Side-chain replacements in a minibinder for phosphopantetheine adenylyltransferase

The target is phosphopantetheine adenylyltransferase from an Actinomycetota bacterium.

Target sequence: MLKAVCPGTFDPITNGHVDVINRAAELYDEVFVGVTTKSDKNLLFDAEERIKMVEEAVGDNPKIQVKSFDSLVVKFARENGANIIIRGLRAVSDFEHEFQMAQLNKKLADEVETMFVMANARFAYLSSSAVKEIAQFSGDVSSLVPQSVELKLKSRYARAQ

Starting binder sequence: MIIPLNAEEFLEAAREVLRERSGGRLSPEEIEEQAEKMLDYAYKYGASAFYDIERRDLIFRVSPDGPKGNPLAPKPSQ

Predicted complex (target, then binder):
Amino acid sequence: MLKAVCPGTFDPITNGHVDVINRAAELYDEVFVGVTTKSDKNLLFDAEERIKMVEEAVGDNPKIQVKSFDSLVVKFARENGANIIIRGLRAVSDFEHEFQMAQLNKKLADEVETMFVMANARFAYLSSSAVKEIAQFSGDVSSLVPQSVELKLKSRYARAQ
Amino acid sequence: MIIPLNAEEFLEAAREVLRERSGGRLSPEEIEEQAEKMLDYAYKYGASAFYDIERRDLIFRVSPDGPKGNPLAPKPSQ
């Protein structure tokens, strides 16, 4: 009955993202993980790859559906009947931008609110960009991303060498 | 359990959360500064703050309608 969306680029999805998604599934009856396809072409993985990695990362949880979208997040929320956008906050430096965007989204769709959860302390420093940098230099990302993502990162950077 | 926080309760919770997250990397002065920045942003953008007792972390909700019952919102003038 209660529905939420967890939007993101997920290039790639990290264990920090999985933690936020799973927490959303604890709080809500249905969670739509939205993989945006509007991102520029500087991404490591294309949309199809990113969607598949997210699906594998969230596994068989019946509360979670993975979908792509190329619209405003509030439109994605509306289309899925969700009144809540859930995002993780990693660091205080993200707060102003994230709260500003949440305020703008609320003005665009006044029935859609944004809820922020603090990222698990284990993942407070974790971003997709950091993961990609570590993997590019053959660092160990096994504790930072799902296993399927680790394998894809290794394959992608082995081929690029 | 998720409970709403007033400004004083928020600062106490924020100090605890920041201390744990920093793993000792932030001084007490830096923790206080960051907790106050979080409060300032919550006021600036109308965010309500909550504490998740089981996870021992903060939750924020942003509402453009103004936070009736939001403990962080300025009290109306008398």

All structures and outcomes here are a model's predictions, and none has been measured in an experiment.

1. What happens with phenylalanine in place of the binder's Ile59, a strand residue resting against the target's Met115? By the model, this mutant is much less likely to bind than its parent, the starting design, which we keep. The ring reaches the target's Val117 as well as Met115, while binder Asp52 loses its salt bridge to target Arg23. A bulkier side chain may sit awkwardly here, even though it touches more of the target.

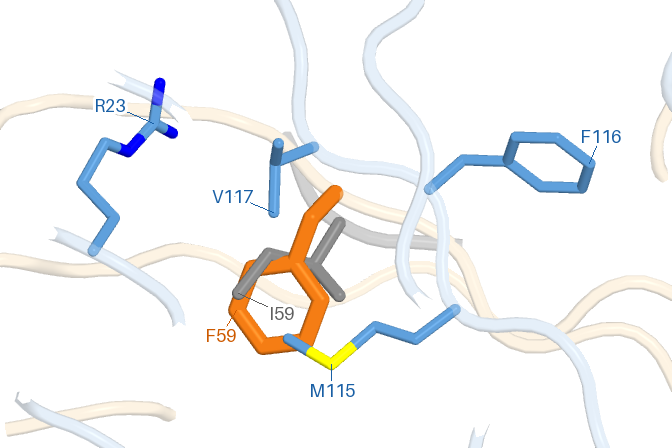
Phenylalanine in place of Ile59 near target Met115 and Val117, with the old side chain gray, the new one orange and target residues blue. In every panel, a dashed line is a polar contact in that particular model; a bond that most other predictions lack is treated as absent in the text.

2. How does the binder fare with alanine in place of Asp57, which lies on the same strand and touches the target's Met118? Binding becomes less likely in the model, so the parent stays. Alanine touches target Ala119 instead, and nearby binder Arg55 loses its salt bridge to target Asp19. Perhaps a polar side chain helps to organize this charged corner of the interface.

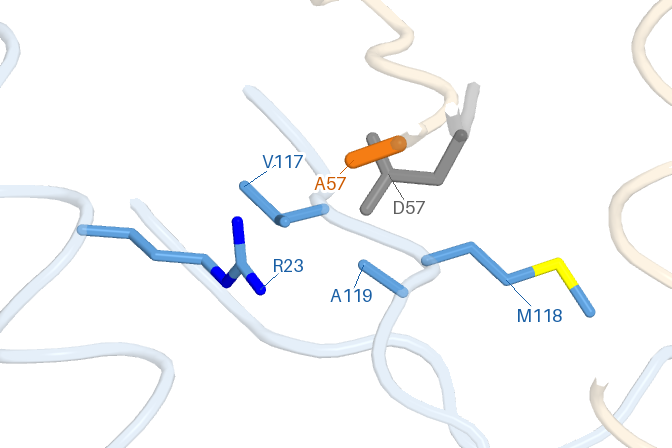
Alanine in place of Asp57, with target Arg23, Met118 and Ala119.

3. What about leucine in place of Arg21 together with arginine in place of Tyr45? Arg21, on the binder's first helix, leans on target Met118 and Ala121 and hydrogen-bonds to the backbone of Ala119. Tyr45, on the second helix, covers target Glu96, Phe99 and Gln100 and hydrogen-bonds to Glu96. The predicted chance of binding falls sharply, and both replacements are dropped. The model cannot place this mutant reliably, so there are no new contacts to read. Either old side chain may have been an anchor.

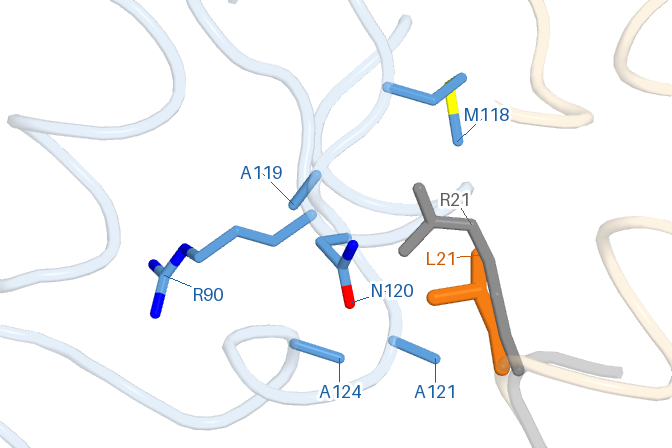
Leucine in place of Arg21, with target Met118, Ala119 and Ala121.

4. What does alanine do in place of Val62? This binder strand residue meets target Ala102, Gln103 and Phe116, and its backbone pairs with Thr114. The model finds the mutant less likely to bind, and valine remains. Alanine preserves the backbone bond and touches target Phe99 and Phe116, but loses Ala102 and Gln103. A methyl group is probably too small to fill the space between the target's strand and helix.

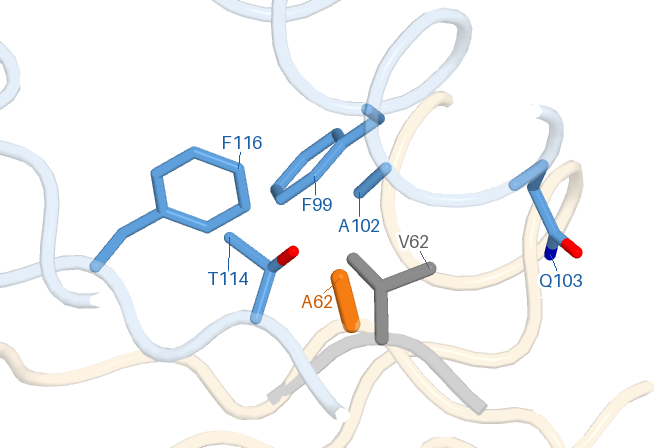
Alanine in place of Val62, with target Phe99, Ala102, Gln103 and Phe116.

5. Suppose the binder has valine in place of Ala7 and lysine in place of Pro64? Ala7, in the first helix, has no lasting contact with the target, while Pro64, in a loop, rests against target Lys106. This mutant is more likely to bind, by the model, and becomes the parent. Val7 also stays clear of the target, Lys64 only grazes Lys106, and binder Lys37 now touches target Val92. The contacts offer little explanation, and neither replacement can be credited alone.

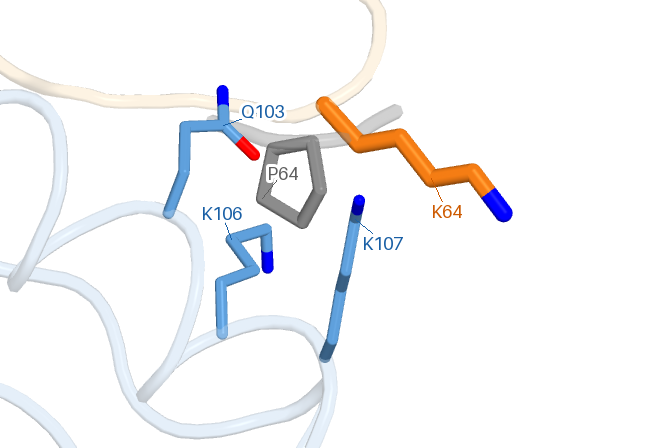
Lysine in place of Pro64, with target Gln103, Lys106 and Lys107.

6. What comes of histidine in place of Tyr41 and threonine in place of Val62? The binder's Tyr41 lies across Phe95, Glu96 and Phe99 on a target helix, and Val62 now touches target Ala102 and Gln103. Binding is predicted to be far less likely, leaving the parent unchanged. His41 keeps the same neighbors. Thr62 adds a hydrogen bond to the target's Thr114 backbone but loses Gln103. Both replacements bring more polar side chains into largely greasy surroundings, which may cost more than the new bond returns.

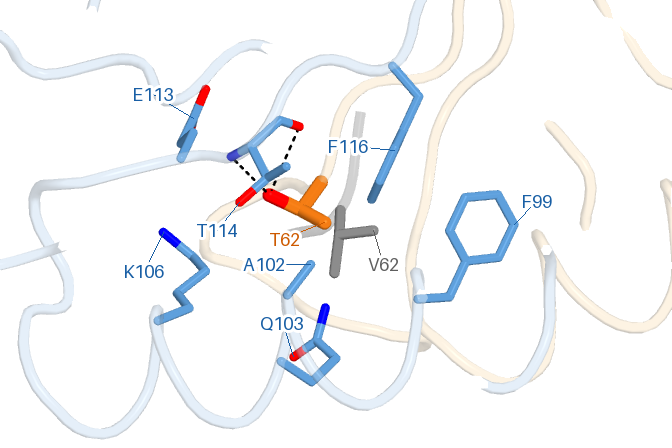
Threonine in place of Val62, with target Ala102, Gln103 and Thr114.

7. How do arginine in place of Lys44 and isoleucine in place of Tyr45 perform? The binder's Lys44 forms a salt bridge with target Glu96. Tyr45 hydrogen-bonds to that same glutamate, covers Phe99 and Gln100, and bonds through its backbone to Gln103. The model rates the pair much less likely to bind, and neither is kept. Arg44 finds no stable partner despite retaining the positive charge, and Ile45 touches only target Phe99 and Gln103. Losing the hold on Glu96 is a plausible cause.

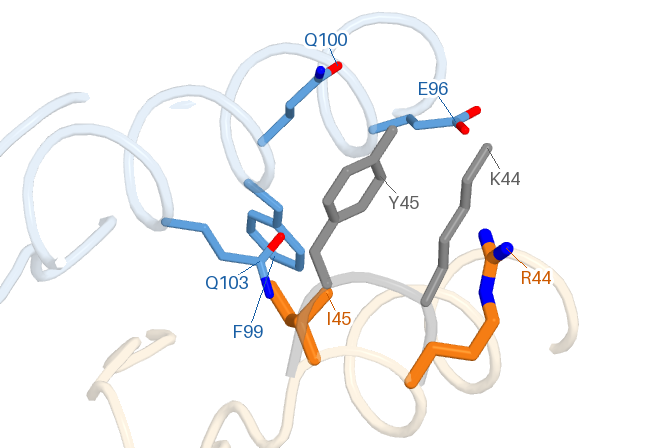
Isoleucine in place of Tyr45 and arginine in place of Lys44, with target Glu96, Phe99, Gln100 and Gln103.

8. What follows from isoleucine in place of both Met38 and Leu58, glycine in place of Arg61 and proline in place of Val62? The binder's helical Met38 touches target Val92 and Phe95. Along the binder strand, Leu58 skims target residues Phe116 to Met118, Arg61 pairs with Glu113, and Val62 bonds to Thr114. Predicted binding becomes much less likely, so the parent stands. Ile38 retains its neighbors and Ile58 makes a backbone bond to target Met118, but the Glu113 salt bridge and the Thr114 bond vanish. Proline has no backbone hydrogen to donate and glycine is very flexible, so disrupted strand pairing is a reasonable suspect.

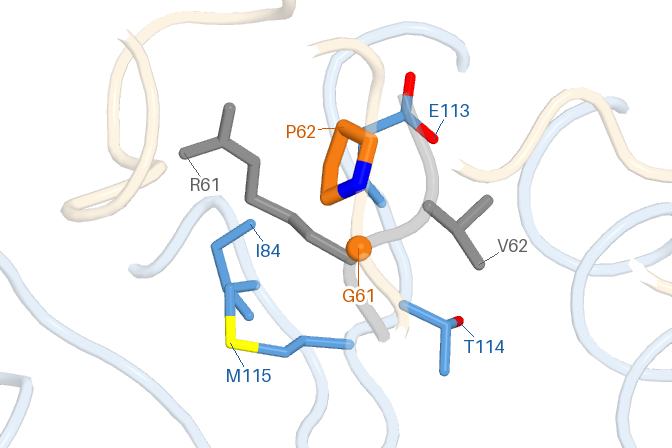
Proline in place of Val62 and glycine in place of Arg61, near target Glu113, Thr114 and Met115, with the old binder laid onto the new pose.

9. What about isoleucine in place of Gln34 with lysine in place of Arg55? Gln34, on the binder's second helix, touches target Val92. Arg55, in a loop, forms a salt bridge with target Glu26 while lying against the like-charged Arg23. By the model, this mutant is far less likely to bind, and it is set aside. No dependable arrangement of the complex emerges, so contacts cannot tell us which replacement matters.

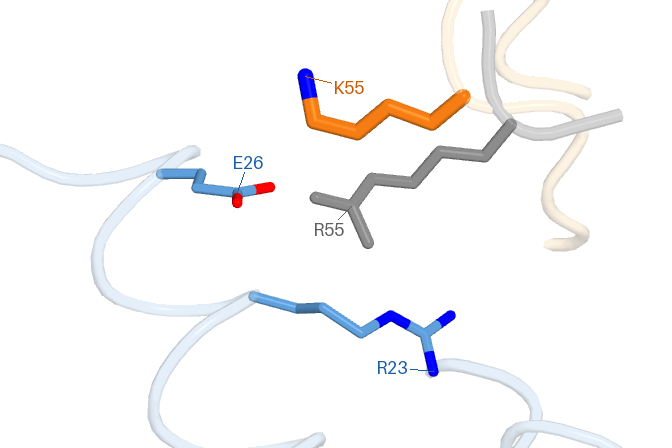
Lysine in place of Arg55, with target Arg23 and Glu26.

10. How does the binder respond to alanine in place of Tyr41, asparagine in place of Asp57, and isoleucine in place of both Leu58 and Val62? The old residues respectively cover target Phe95, Glu96 and Phe99, touch Met118, skim the target strand, and meet Ala102 and Gln103. The modelled likelihood of binding drops steeply, and the parent is retained. Asn57 adds a bond to the target's Met118 backbone, Ile58 still only skims, and Ile62 gains target Phe99 and Phe116. Ala41, however, touches only Phe99, and the binder's Gln34 and Lys37 lose target Val92. A looser second helix could be responsible, though the replacements cannot be separated here.

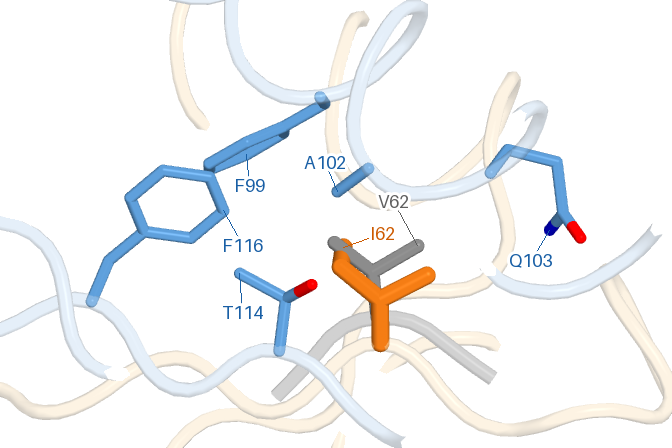
Isoleucine in place of Val62, with target Phe99, Ala102, Gln103 and Phe116.

11. And isoleucine in place of Val62 on its own, where the binder meets target Ala102 and Gln103 and pairs with Thr114? The model judges this mutant more likely to bind, making it the new parent. Isoleucine preserves those contacts and adds target Phe99. It is branched and strand-friendly like valine, and its extra carbon probably fills the space better. The previous mutant's decline therefore seems to lie with its other replacements.

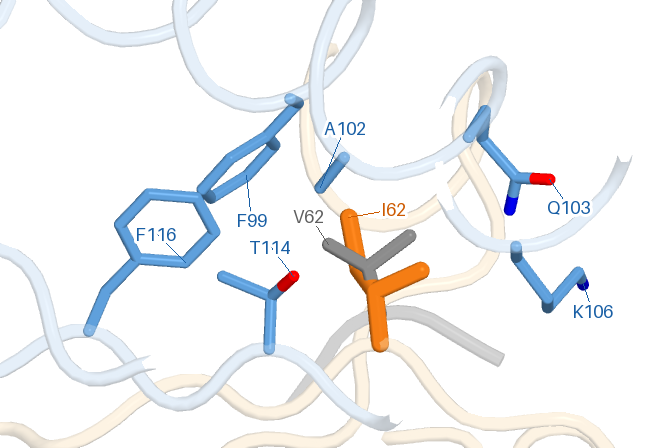
Isoleucine alone in place of Val62, with target Phe99, Ala102, Gln103 and Thr114.

12. What happens with arginine in place of Gln34, leucine in place of Met38, serine in place of Tyr45 and phenylalanine in place of Arg61? The binder's Gln34 and Met38 share target Val92, and Met38 also meets Phe95. Tyr45 spans target Glu96, Phe99, Gln100 and Gln103, while Arg61 touches Met115 and pairs with Glu113. This combination is less likely to bind in the model and goes no further. The binder shifts position. Arg34 hydrogen-bonds to the target backbone from Ala91 to Ser93, Leu38 meets Phe95 and Phe99, and Phe61 rests on Ile84 and Met115. Ser45 contacts only target Gln103 and Lys106. The new contacts apparently do not make up for the lost tyrosine ring and salt bridge.

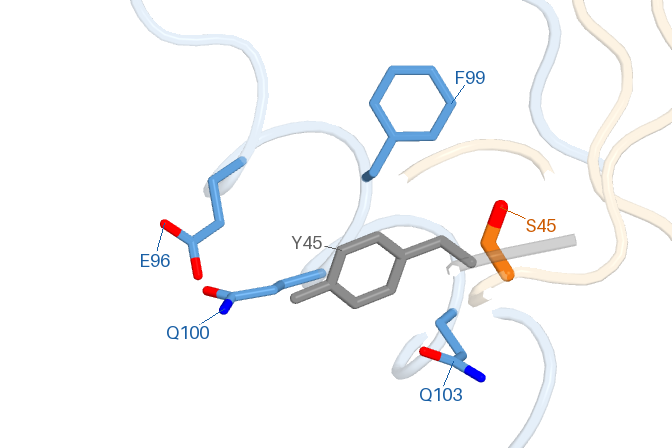
Serine in place of Tyr45, with target Glu96, Phe99, Gln100 and Gln103.

13. What is the effect of leucine in place of Tyr41 and histidine in place of Arg55? The binder's Tyr41 covers target Phe95, Glu96 and Phe99, and Arg55 bridges to Asp19 and Glu26 beside Arg23. By the model, binding is about as likely as before, and the parent stays. Leu41 gives up only Phe95. His55 lies against Arg23 and hydrogen-bonds to Glu26. Relief from charge repulsion may offset the lost salt bridges.

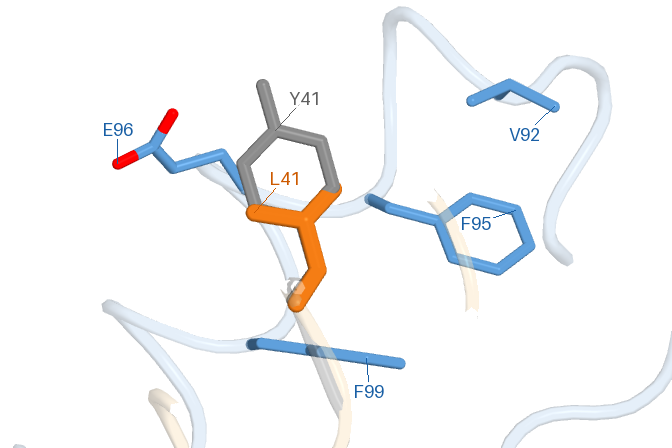
Leucine in place of Tyr41, with target Phe95, Glu96 and Phe99.

14. What does leucine do in place of Phe60? This binder strand residue sits among target Leu89, Phe95, Phe99 and Phe116, and pairs with the Phe116 backbone. The mutant is predicted to be much less likely to bind, so phenylalanine stays. Leucine keeps the backbone bond and the aromatic neighbors but no longer reaches Leu89. The pocket seems to need the length and flat face of a ring.

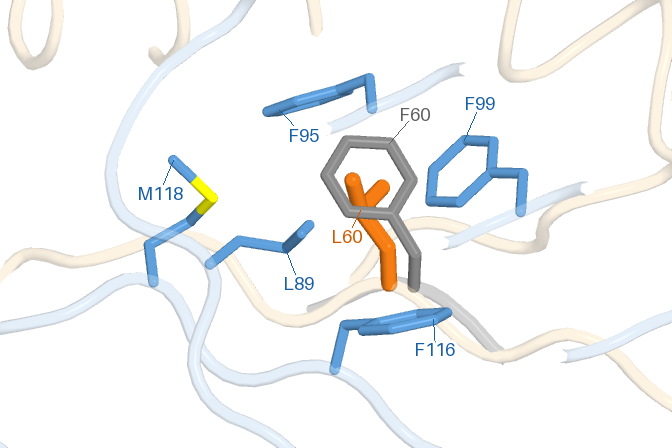
Leucine in place of Phe60, with target Leu89, Phe95, Phe99 and Phe116.

15. What if leucine in place of Tyr41 and histidine in place of Arg55 are joined by arginine in place of Tyr43 and serine in place of Asp57? The binder's Tyr41 and Arg55 start with the contacts described for mutant 13. Tyr43, on the second helix, has no lasting target contact, and Asp57 touches target Met118 and now forms a salt bridge with Arg23. Binding becomes more likely by the model, and all these replacements pass into the new parent. Leu41 touches target Glu96 and Phe99, His55 lies against Arg23, and Ser57 hydrogen-bonds to that arginine. Arg43 stays off the interface. Comparison with mutant 13 points to Arg43, Ser57 or both, at least in this company. Serine may suit the site by being small yet polar.

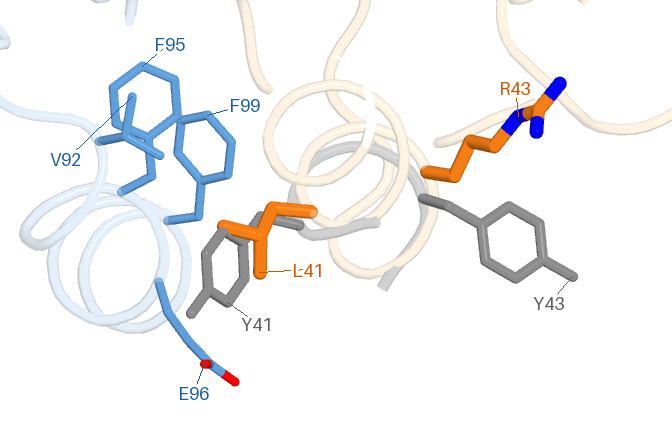
Leucine in place of Tyr41 and arginine in place of Tyr43, with target Val92, Phe95, Glu96 and Phe99.

16. How do tryptophan in place of Ile2 and tyrosine in place of Ser63 fare? Ile2, on the binder's first strand, touches target Leu27. Ser63, in a loop, touches target Glu113 and bonds through its backbone to Lys106. The model makes this mutant less likely to bind, and the parent is kept. Trp2 adds target Met115, but Tyr63 loses Glu113, as does the backbone of binder Lys64. The larger side chains may push this loop out of position.

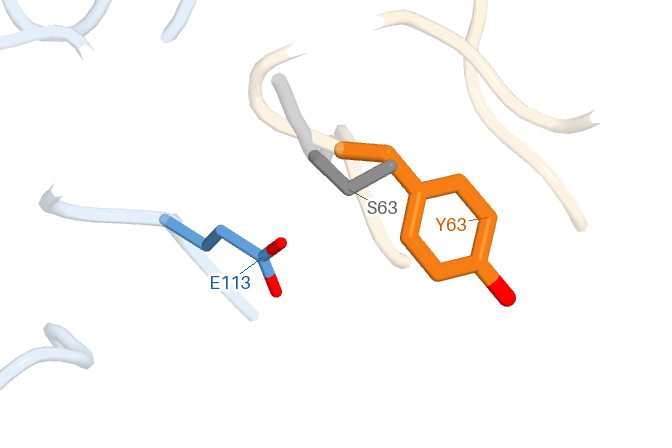
Tyrosine in place of Ser63, with target Glu113.

The best design is mutant 15, which the model places confidently and finds far more likely to bind than the start. It carries Val7, Leu41, Arg43, His55, Ser57, Ile62 and Lys64.

Final binder sequence: MIIPLNVEEFLEAAREVLRERSGGRLSPEEIEEQAEKMLDLARKYGASAFYDIEHRSLIFRISKDGPKGNPLAPKPSQ

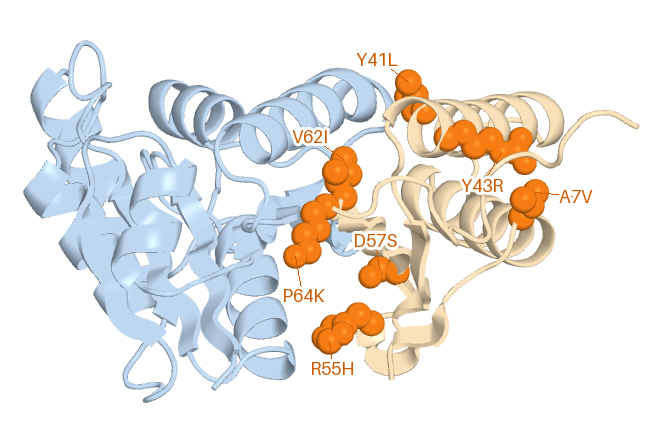
The final complex, with the target pale blue, the binder pale orange and the side chains that differ from the start as orange spheres.

For this target, the predictions favor a binder strand that pairs with the target backbone at Thr114, Phe116 and Met118. The clearest preferences lie along that strand: an aromatic ring at binder position 60 reaching target Leu89, isoleucine at 62 against Phe99, Ala102 and Gln103, and isoleucine over phenylalanine at 59.

Other preferences are less certain because the replacements came in groups. On the binder's helices, the model favors keeping Lys44 and Tyr45 around target Glu96, a sizeable hydrophobic side chain at 41, and Arg21 bonding to the target backbone at Arg90 and Ala119. Binder Arg61 supplies a partner for target Glu113, while Asp52, His55 and a small polar residue at 57 accommodate target Arg23.

The predictions argue against shrinking the side chains at binder positions 60 and 62, stripping the polar group from 57, or putting glycine and proline into the pairing strand. They also warn against adding bulk just to gain contacts, since several mutants reach new target residues yet are modelled as less likely to bind.